Editing a minibinder against UPF0235 protein AKJ40_00165

The target is UPF0235 protein AKJ40_00165, from candidate division MSBL1.

Target sequence: MLKQEDNGVVVNLKVIPNSQKFEIKDVNPWRKKLRISVSSSPEDGKANQELLDGLETVLGSKVDIVSGVKSREKQIVVRDVPIDEVIEKLGLRDFISDF

Starting binder sequence: SNLSDEEMEEGMAAIAEIDEDKYNDSALALLDRLEDSFIAIMRRLYRRLKRLKRQGKGNSAEGREVQRQIMRQKRKYAQQILDLKENN

Predicted structure:
Amino acid sequence: MLKQEDNGVVVNLKVIPNSQKFEIKDVNPWRKKLRISVSSSPEDGKANQELLDGLETVLGSKVDIVSGVKSREKQIVVRDVPIDEVIEKLGLRDFISDF
Amino acid sequence: SNLSDEEMEEGMAAIAEIDEDKYNDSALALLDRLEDSFIAIMRRLYRRLKRLKRQGKGNSAEGREVQRQIMRQKRKYAQQILDLKENN
């Protein structure tokens, strides 16, 4: 789900569009995906822009999509943040510890 | 648990490998509701099992019942995913 690589922390996501708000929801450990909701529709890159803006705000660093631009299932990379800090800022410690 | 069988393995593989890009909005909405429920239920069951294990009760009647519930919920979710794939 999360992996430290040379160019940053890679995160596997599922994006749920047309929701009430941007939200880091939870983790599906069987699919190994972090679930994030966004309010935007998937059209015209709006959901992608909301996703990136929300993640950059939470993480305090640049985030890029590295695969799945036109899919709900994406990989992103978080620049210049160590993996333990990514886990903490995304609020994932409780989700990971439950399983 | 040693409760897995061939059908369970096939269903769990389907959960991990489902290609959401092949489904329409109605099917995706259903998929999301099923996933929400499954994650919530599994979190409760795993928390309960971990608490029982810390108390030395992992192999008690209560601990075994929680393990059975975990396997039952996995089978239910796997079947829901297979049904969703069949109707697509």
């Amino acid at each position: 789900m999360l992996k430290q690589e040379d160019n940053g922390v890679v995160v596997n996501l599922k994006v749920i569009p047309n929701s009430q708000k941007f939200e880091i929801k939870d983790v599906n450990p069987w699919r190994k995906k972090l679930r994030i909701s966004v309010s935007s529709s998937p059209e015209d890159g709006k959901a992608n822009q909301e996703l990136l803006d929300g993640l950059e705000t939470v993480l305090g660093s640049k985030v890029d999509i590295v695969s799945g631009v036109k899919s709900r299932e994406k990989q992103i990379v978080v620049r210049d943040v160590p993996i333990d800090e990514v886990i903490e800022k995304l609020g994932l410690r409780d989700f990971i510890s439950d399983f | 648990s040693n409760l897995s069988d061939e059908e369970m393995e096939e269903g769990m593989a389907a959960i991990a490998e489902i290609d959401e890009d092949k489904y329409n909005d109605s099917a995706l909405a259903l998929l999301d509701r099923l996933e929400d429920s499954f994650i919530a239920i599994m979190r409760r069951l795993y928390r309960r099992l971990k608490r029982l294990k810390r108390q030395g009760k992992g192999n008690s009647a209560e601990g075994r019942e929680v393990q059975r519930q975990i396997m039952r919920q996995k089978r239910k979710y796997a079947q829901q995913i297979l049904d969703l794939k069949e109707n697509n």

All structures and binding outcomes here come from computation, and none has been measured.

What happens with p.Arg47Tyr, on the binder's second helix, where the arginine lies against the target's Asp98 and forms a salt bridge with it? Predicted affinity holds about level with the starting design, which remains the running best. The tyrosine finds no lasting partner on the target, so this salt bridge appears dispensable.

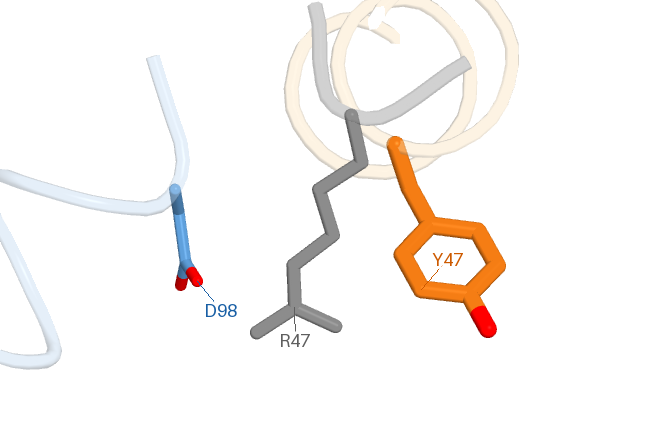
The p.Arg47Tyr edit near Asp98, with the old side chain gray, the new one orange and target residues blue. Throughout, dashed lines are the polar contacts of just the one model drawn; the text counts only contacts that most of the models share.

How about p.Tyr46Phe, which removes the hydroxyl from a neighboring ring that rests against the target's Trp30 and Phe99? The prediction is essentially unchanged, and the edit is set aside. Phenylalanine keeps both contacts, suggesting that the hydroxyl adds little.

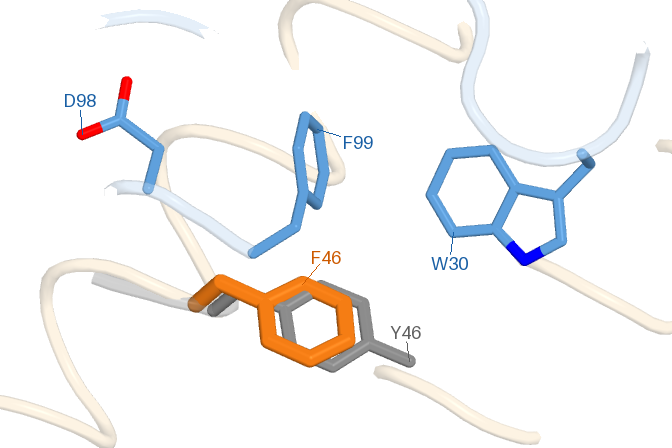
The p.Tyr46Phe edit with the target's Trp30, Asp98 and Phe99.

On the same helix, Arg43 touches the target's Phe95 and Phe99 and makes a salt bridge to Asp98. What does p.Arg43Phe do? It underperforms in silico. The ring meets Phe95 and Asp98 but loses Phe99 and the salt bridge. Arginine may suit this mixed surface because it offers both a hydrocarbon stem for the aromatics and a charge for the acid.

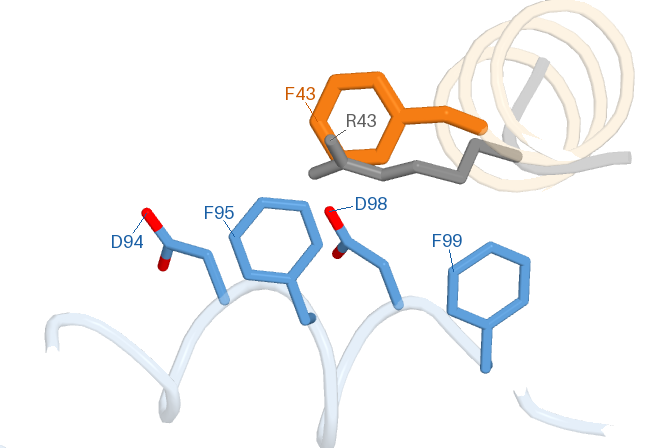
The p.Arg43Phe edit with the target's Asp94, Phe95, Asp98 and Phe99.

What follows from p.Lys74Leu, on the third helix, where the lysine leans against the target's Trp30? Predicted affinity rises, and this design becomes the running best. Leucine keeps the contact, and the binder's Ile15 now reaches Trp30 too. A nonpolar side chain probably fits better than a charged one among the hydrophobic residues surrounding this tryptophan.

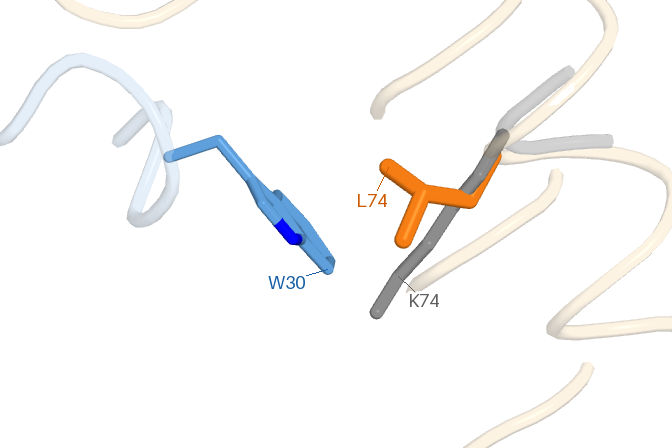
The p.Lys74Leu edit beside the target's Trp30.

Does p.Ala29Lys matter, given that this alanine on the second helix has no regular contact with the target? It makes no real difference to the prediction and is left behind. The lysine also stays clear of the target, which presumably leaves its length and charge little to act on.

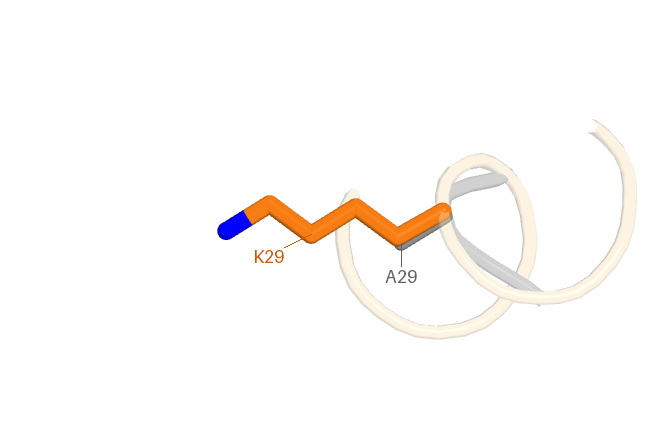
The p.Ala29Lys edit, with no target residue near enough to draw.

With Leu74 in place, what comes of p.Arg47Met, replacing the arginine that touches and pairs with the target's Asp98? It ties with the running best in silico, so arginine stays. Methionine only grazes Asp98. As with tyrosine, the salt bridge goes at little cost, perhaps because the binder's Arg43 pairs with the same acid.

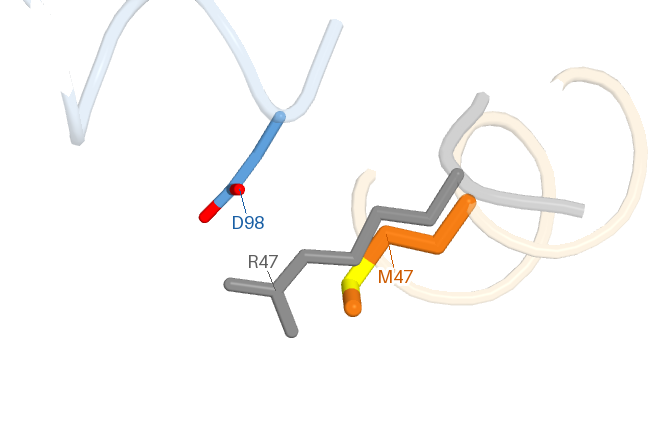
The p.Arg47Met edit near the target's Asp98.

Midway along the second helix, Ile39 sits against the target's Asp26, Asn28 and Arg35. How does p.Ile39Val fare? Predicted affinity hardly moves, and isoleucine is retained. The shorter valine keeps Asp26 and Asn28 but lets go of Arg35. Meanwhile, the binder's Met42 reaches Phe99 and its Tyr77 hydrogen-bonds to Asn28, which may offset the missing contact.

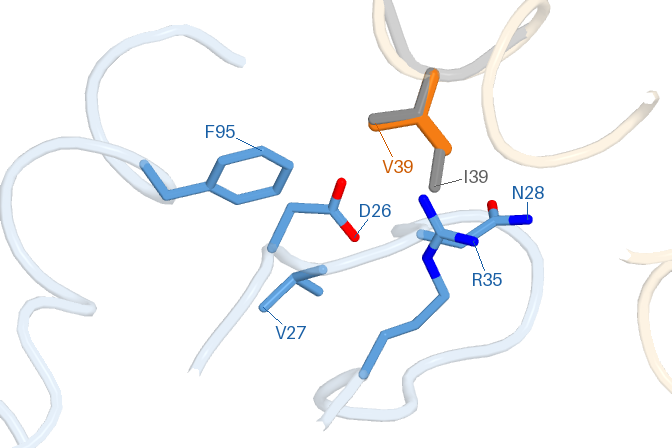
The p.Ile39Val edit with the target's Asp26, Val27, Asn28, Arg35 and Phe95.

What would you expect from p.Leu31Lys, where the binder's leucine, also on the second helix, only brushes the target's Lys14? The result is a large predicted loss. The new lysine brings positive charge close to the target's Lys14 and Arg72, which the binder's Glu20 and Asp32 engage through salt bridges. Repulsion is the likely cause: even a position with little contact can feel the charges around it.

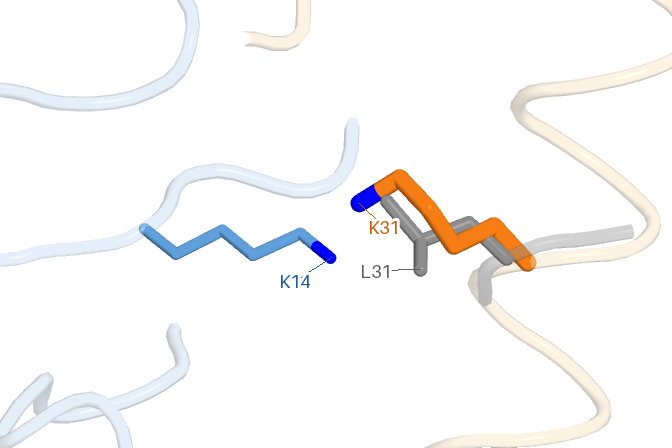
The p.Leu31Lys edit beside the target's Lys14.

Where does p.Tyr46Val lead, putting a small branched side chain in place of the ring that touches the target's Trp30 and Phe99? It comes out behind in the prediction. Valine keeps Phe99 but no longer reaches Trp30. That lost contact need not be the cause, since valine also branches right next to the backbone, a shape that helices tend to disfavor.

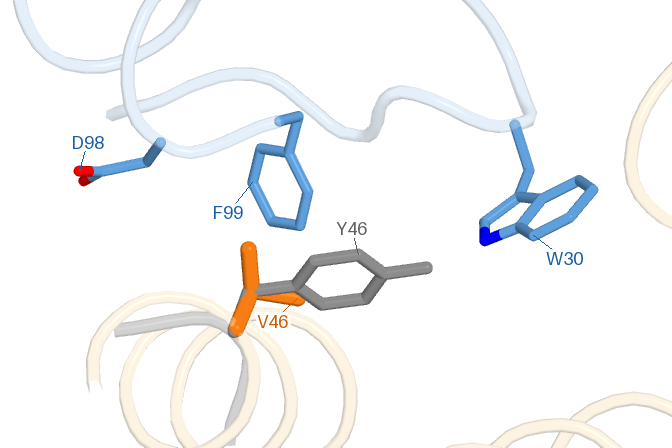
The p.Tyr46Val edit with the target's Trp30, Asp98 and Phe99.

The binder's Glu35, on the second helix, forms salt bridges with the target's Lys14 and Arg35, hydrogen-bonds to Asn28, and rests against Asn28 and Arg35. What is the effect of p.Glu35Leu? Predicted affinity falls sharply. Leucine still touches Asn28 and Arg35, but the salt bridges and hydrogen bond are gone. Filling the space is apparently not enough among basic and polar groups that a carboxylate can satisfy.

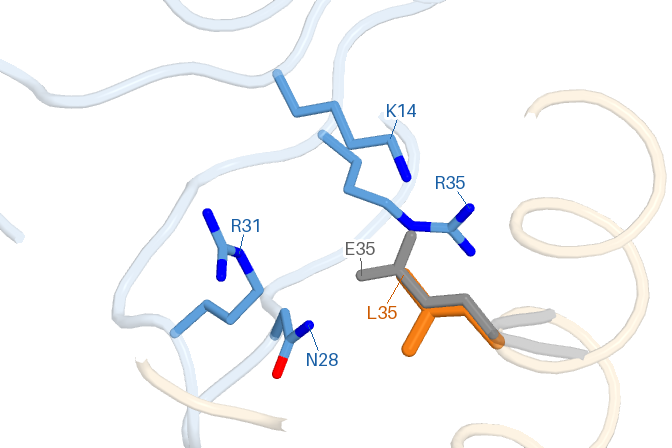
The p.Glu35Leu edit with the target's Lys14, Asn28, Arg31 and Arg35.

What about p.Ile15Leu, on the first helix, where isoleucine contacts the target's Trp30 and makes a backbone hydrogen bond to Arg31? The edit underperforms the running best in silico. The backbone bond survives, but the Trp30 contact does not. These side chains are equal in size, so the likely issue is whether their shape lets them reach the tryptophan.

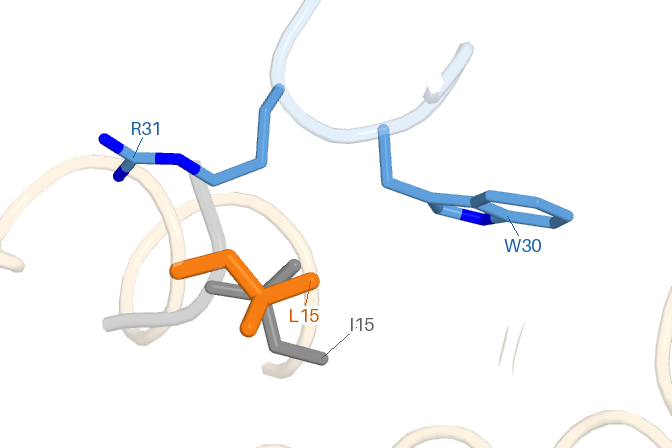
The p.Ile15Leu edit with the target's Trp30 and Arg31.

In the running best, Arg43 lies against the target's Asp98 and Phe99 and forms a salt bridge with that acid. How does p.Arg43Tyr compare? It brings a predicted loss. Tyrosine touches Phe95 and Phe99 and hydrogen-bonds to the backbone of Val27, while the binder's Lys50 picks up a salt bridge to Asp98. These additions seemingly cannot replace the arginine's own charge pairing, which both aromatic substitutions give up.

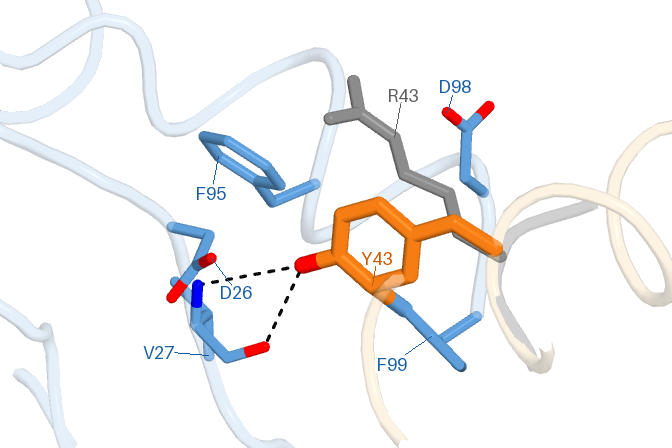
The p.Arg43Tyr edit with the target's Asp26, Val27, Phe95, Asp98 and Phe99.

Ala16, on the first helix, makes only glancing contact with the target's Trp30 and Arg31. What does p.Ala16Asn bring? Predicted affinity falls. Asparagine skims the same residues, so the contacts do not explain the result. One possibility is that it supports a helix less well than alanine does.

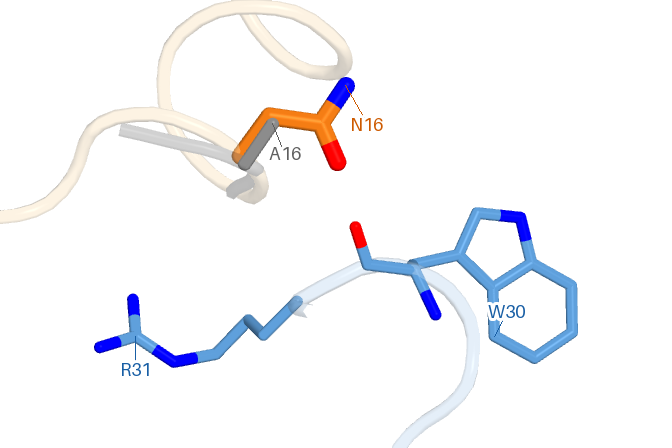
The p.Ala16Asn edit with the target's Trp30 and Arg31.

And p.Tyr46Asn, which swaps the ring touching the target's Trp30 and Phe99 for a small polar amide? It draws level in the prediction and is not carried forward. Like valine, asparagine keeps Phe99 and loses Trp30, so losing Trp30 cannot alone account for valine's setback. A hydrogen bond from the binder's Tyr77 to the target's Asn28 appears here and may compensate, but the contacts do not settle the matter.

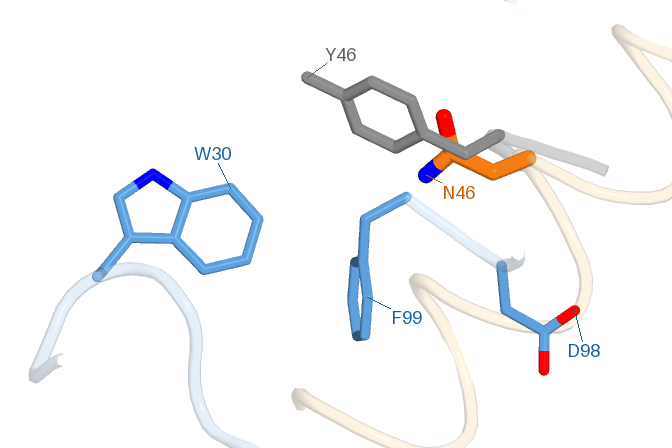
The p.Tyr46Asn edit with the target's Trp30, Asp98 and Phe99.

How does p.Ile15Tyr turn out, placing an aromatic ring where isoleucine meets the target's Trp30 and bonds through the backbone to Arg31? It outperforms in silico and becomes the running best, with Leu74 carried along. Tyrosine preserves the backbone bond, lies against both Trp30 and Arg31, and adds a hydrogen bond to Asn28. Its broad ring and polar tip probably suit this partly aromatic, partly polar patch, outweighing losses elsewhere such as the contacts of the binder's Ile39 with Asp26 and Tyr46 with Trp30.

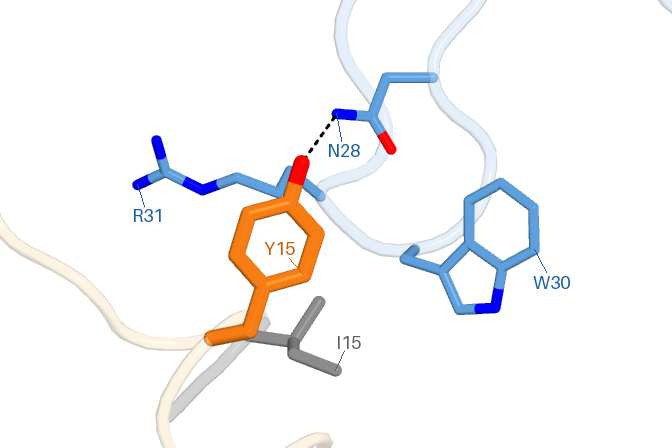
The p.Ile15Tyr edit with the target's Asn28, Trp30 and Arg31.

Asn24, in the loop between the binder's first and second helices, makes no persistent contact with the target. Does p.Asn24Ser change anything? Predicted affinity stays about where it was, and so does the running best. Serine does not engage the target either, and one small polar residue seems as acceptable as the other.

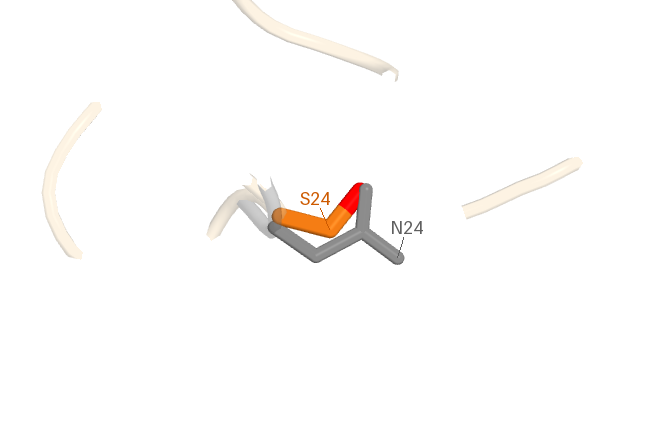
The p.Asn24Ser edit, with no target residue close enough to show.

In the same loop, Asp19 sits near the target's Glu73, which is also negatively charged. What happens with p.Asp19Trp? It comes out far behind in the prediction. The like-charge pairing disappears, but tryptophan finds no stable contact. The binder's Ile18 loses its backbone hydrogen bond to the target's Arg31, and Glu20 loses its salt bridge to Arg31 and its snug fit against Lys14. Aspartate may therefore help hold the loop in a shape that the bulky ring disrupts.

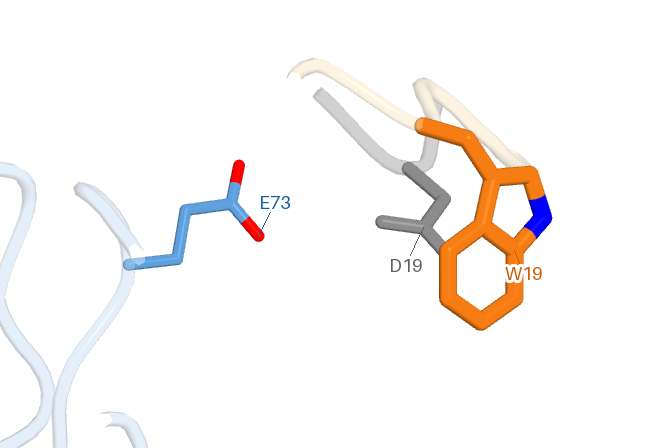
The p.Asp19Trp edit near the target's Glu73.

The best design overall carries p.Ile15Tyr + p.Lys74Leu. It far outperforms the starting design in silico, and its interface is predicted with confidence.

Final binder sequence: SNLSDEEMEEGMAAYAEIDEDKYNDSALALLDRLEDSFIAIMRRLYRRLKRLKRQGKGNSAEGREVQRQIMRQLRKYAQQILDLKENN

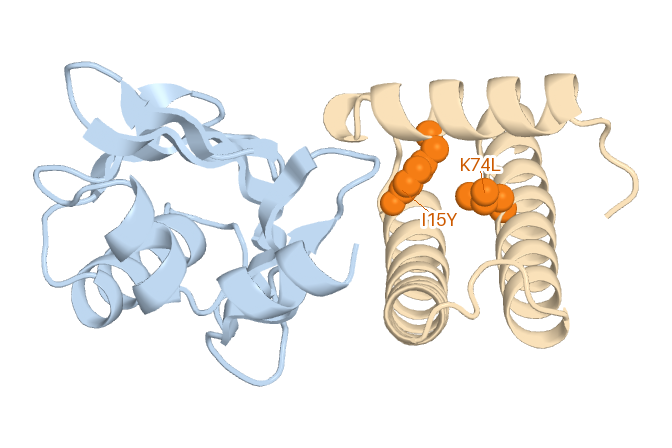
The whole final complex, with the target pale blue, the binder pale orange and the side chains that differ from the start as orange spheres.

So what does this target want from a binder? Around its Trp30, the predictions favor nonpolar and aromatic side chains, supplied by the binder's Met12, Tyr15, Phe38 and Met42. Tyrosine at position 15 also engages the target's Asn28 and Arg31. Leucine is favored over lysine at position 74, although it has no steady target contact in the final model and may help indirectly.

Facing the target's basic Lys14, Lys25, Arg31, Arg35 and Arg72, the modelled binder places the acids Glu20, Asp32, Glu35 and Asp36. Of these only Glu35 is tested, and the predictions strongly favor it over leucine. At the target's Phe95, Asp98 and Phe99, they favor arginine at binder position 43 over either aromatic tried. Binder positions 24, 29, 39 and 47 tolerate the edits tried, and position 46 accepts phenylalanine or asparagine.

Above all, the predictions favor avoiding positive charge at binder position 31, loss of the acid at 35, and a bulky ring in place of Asp19, despite that residue's like-charged neighbor on the target. Less strongly, they disfavor leucine at 15, asparagine at 16 and valine at 46.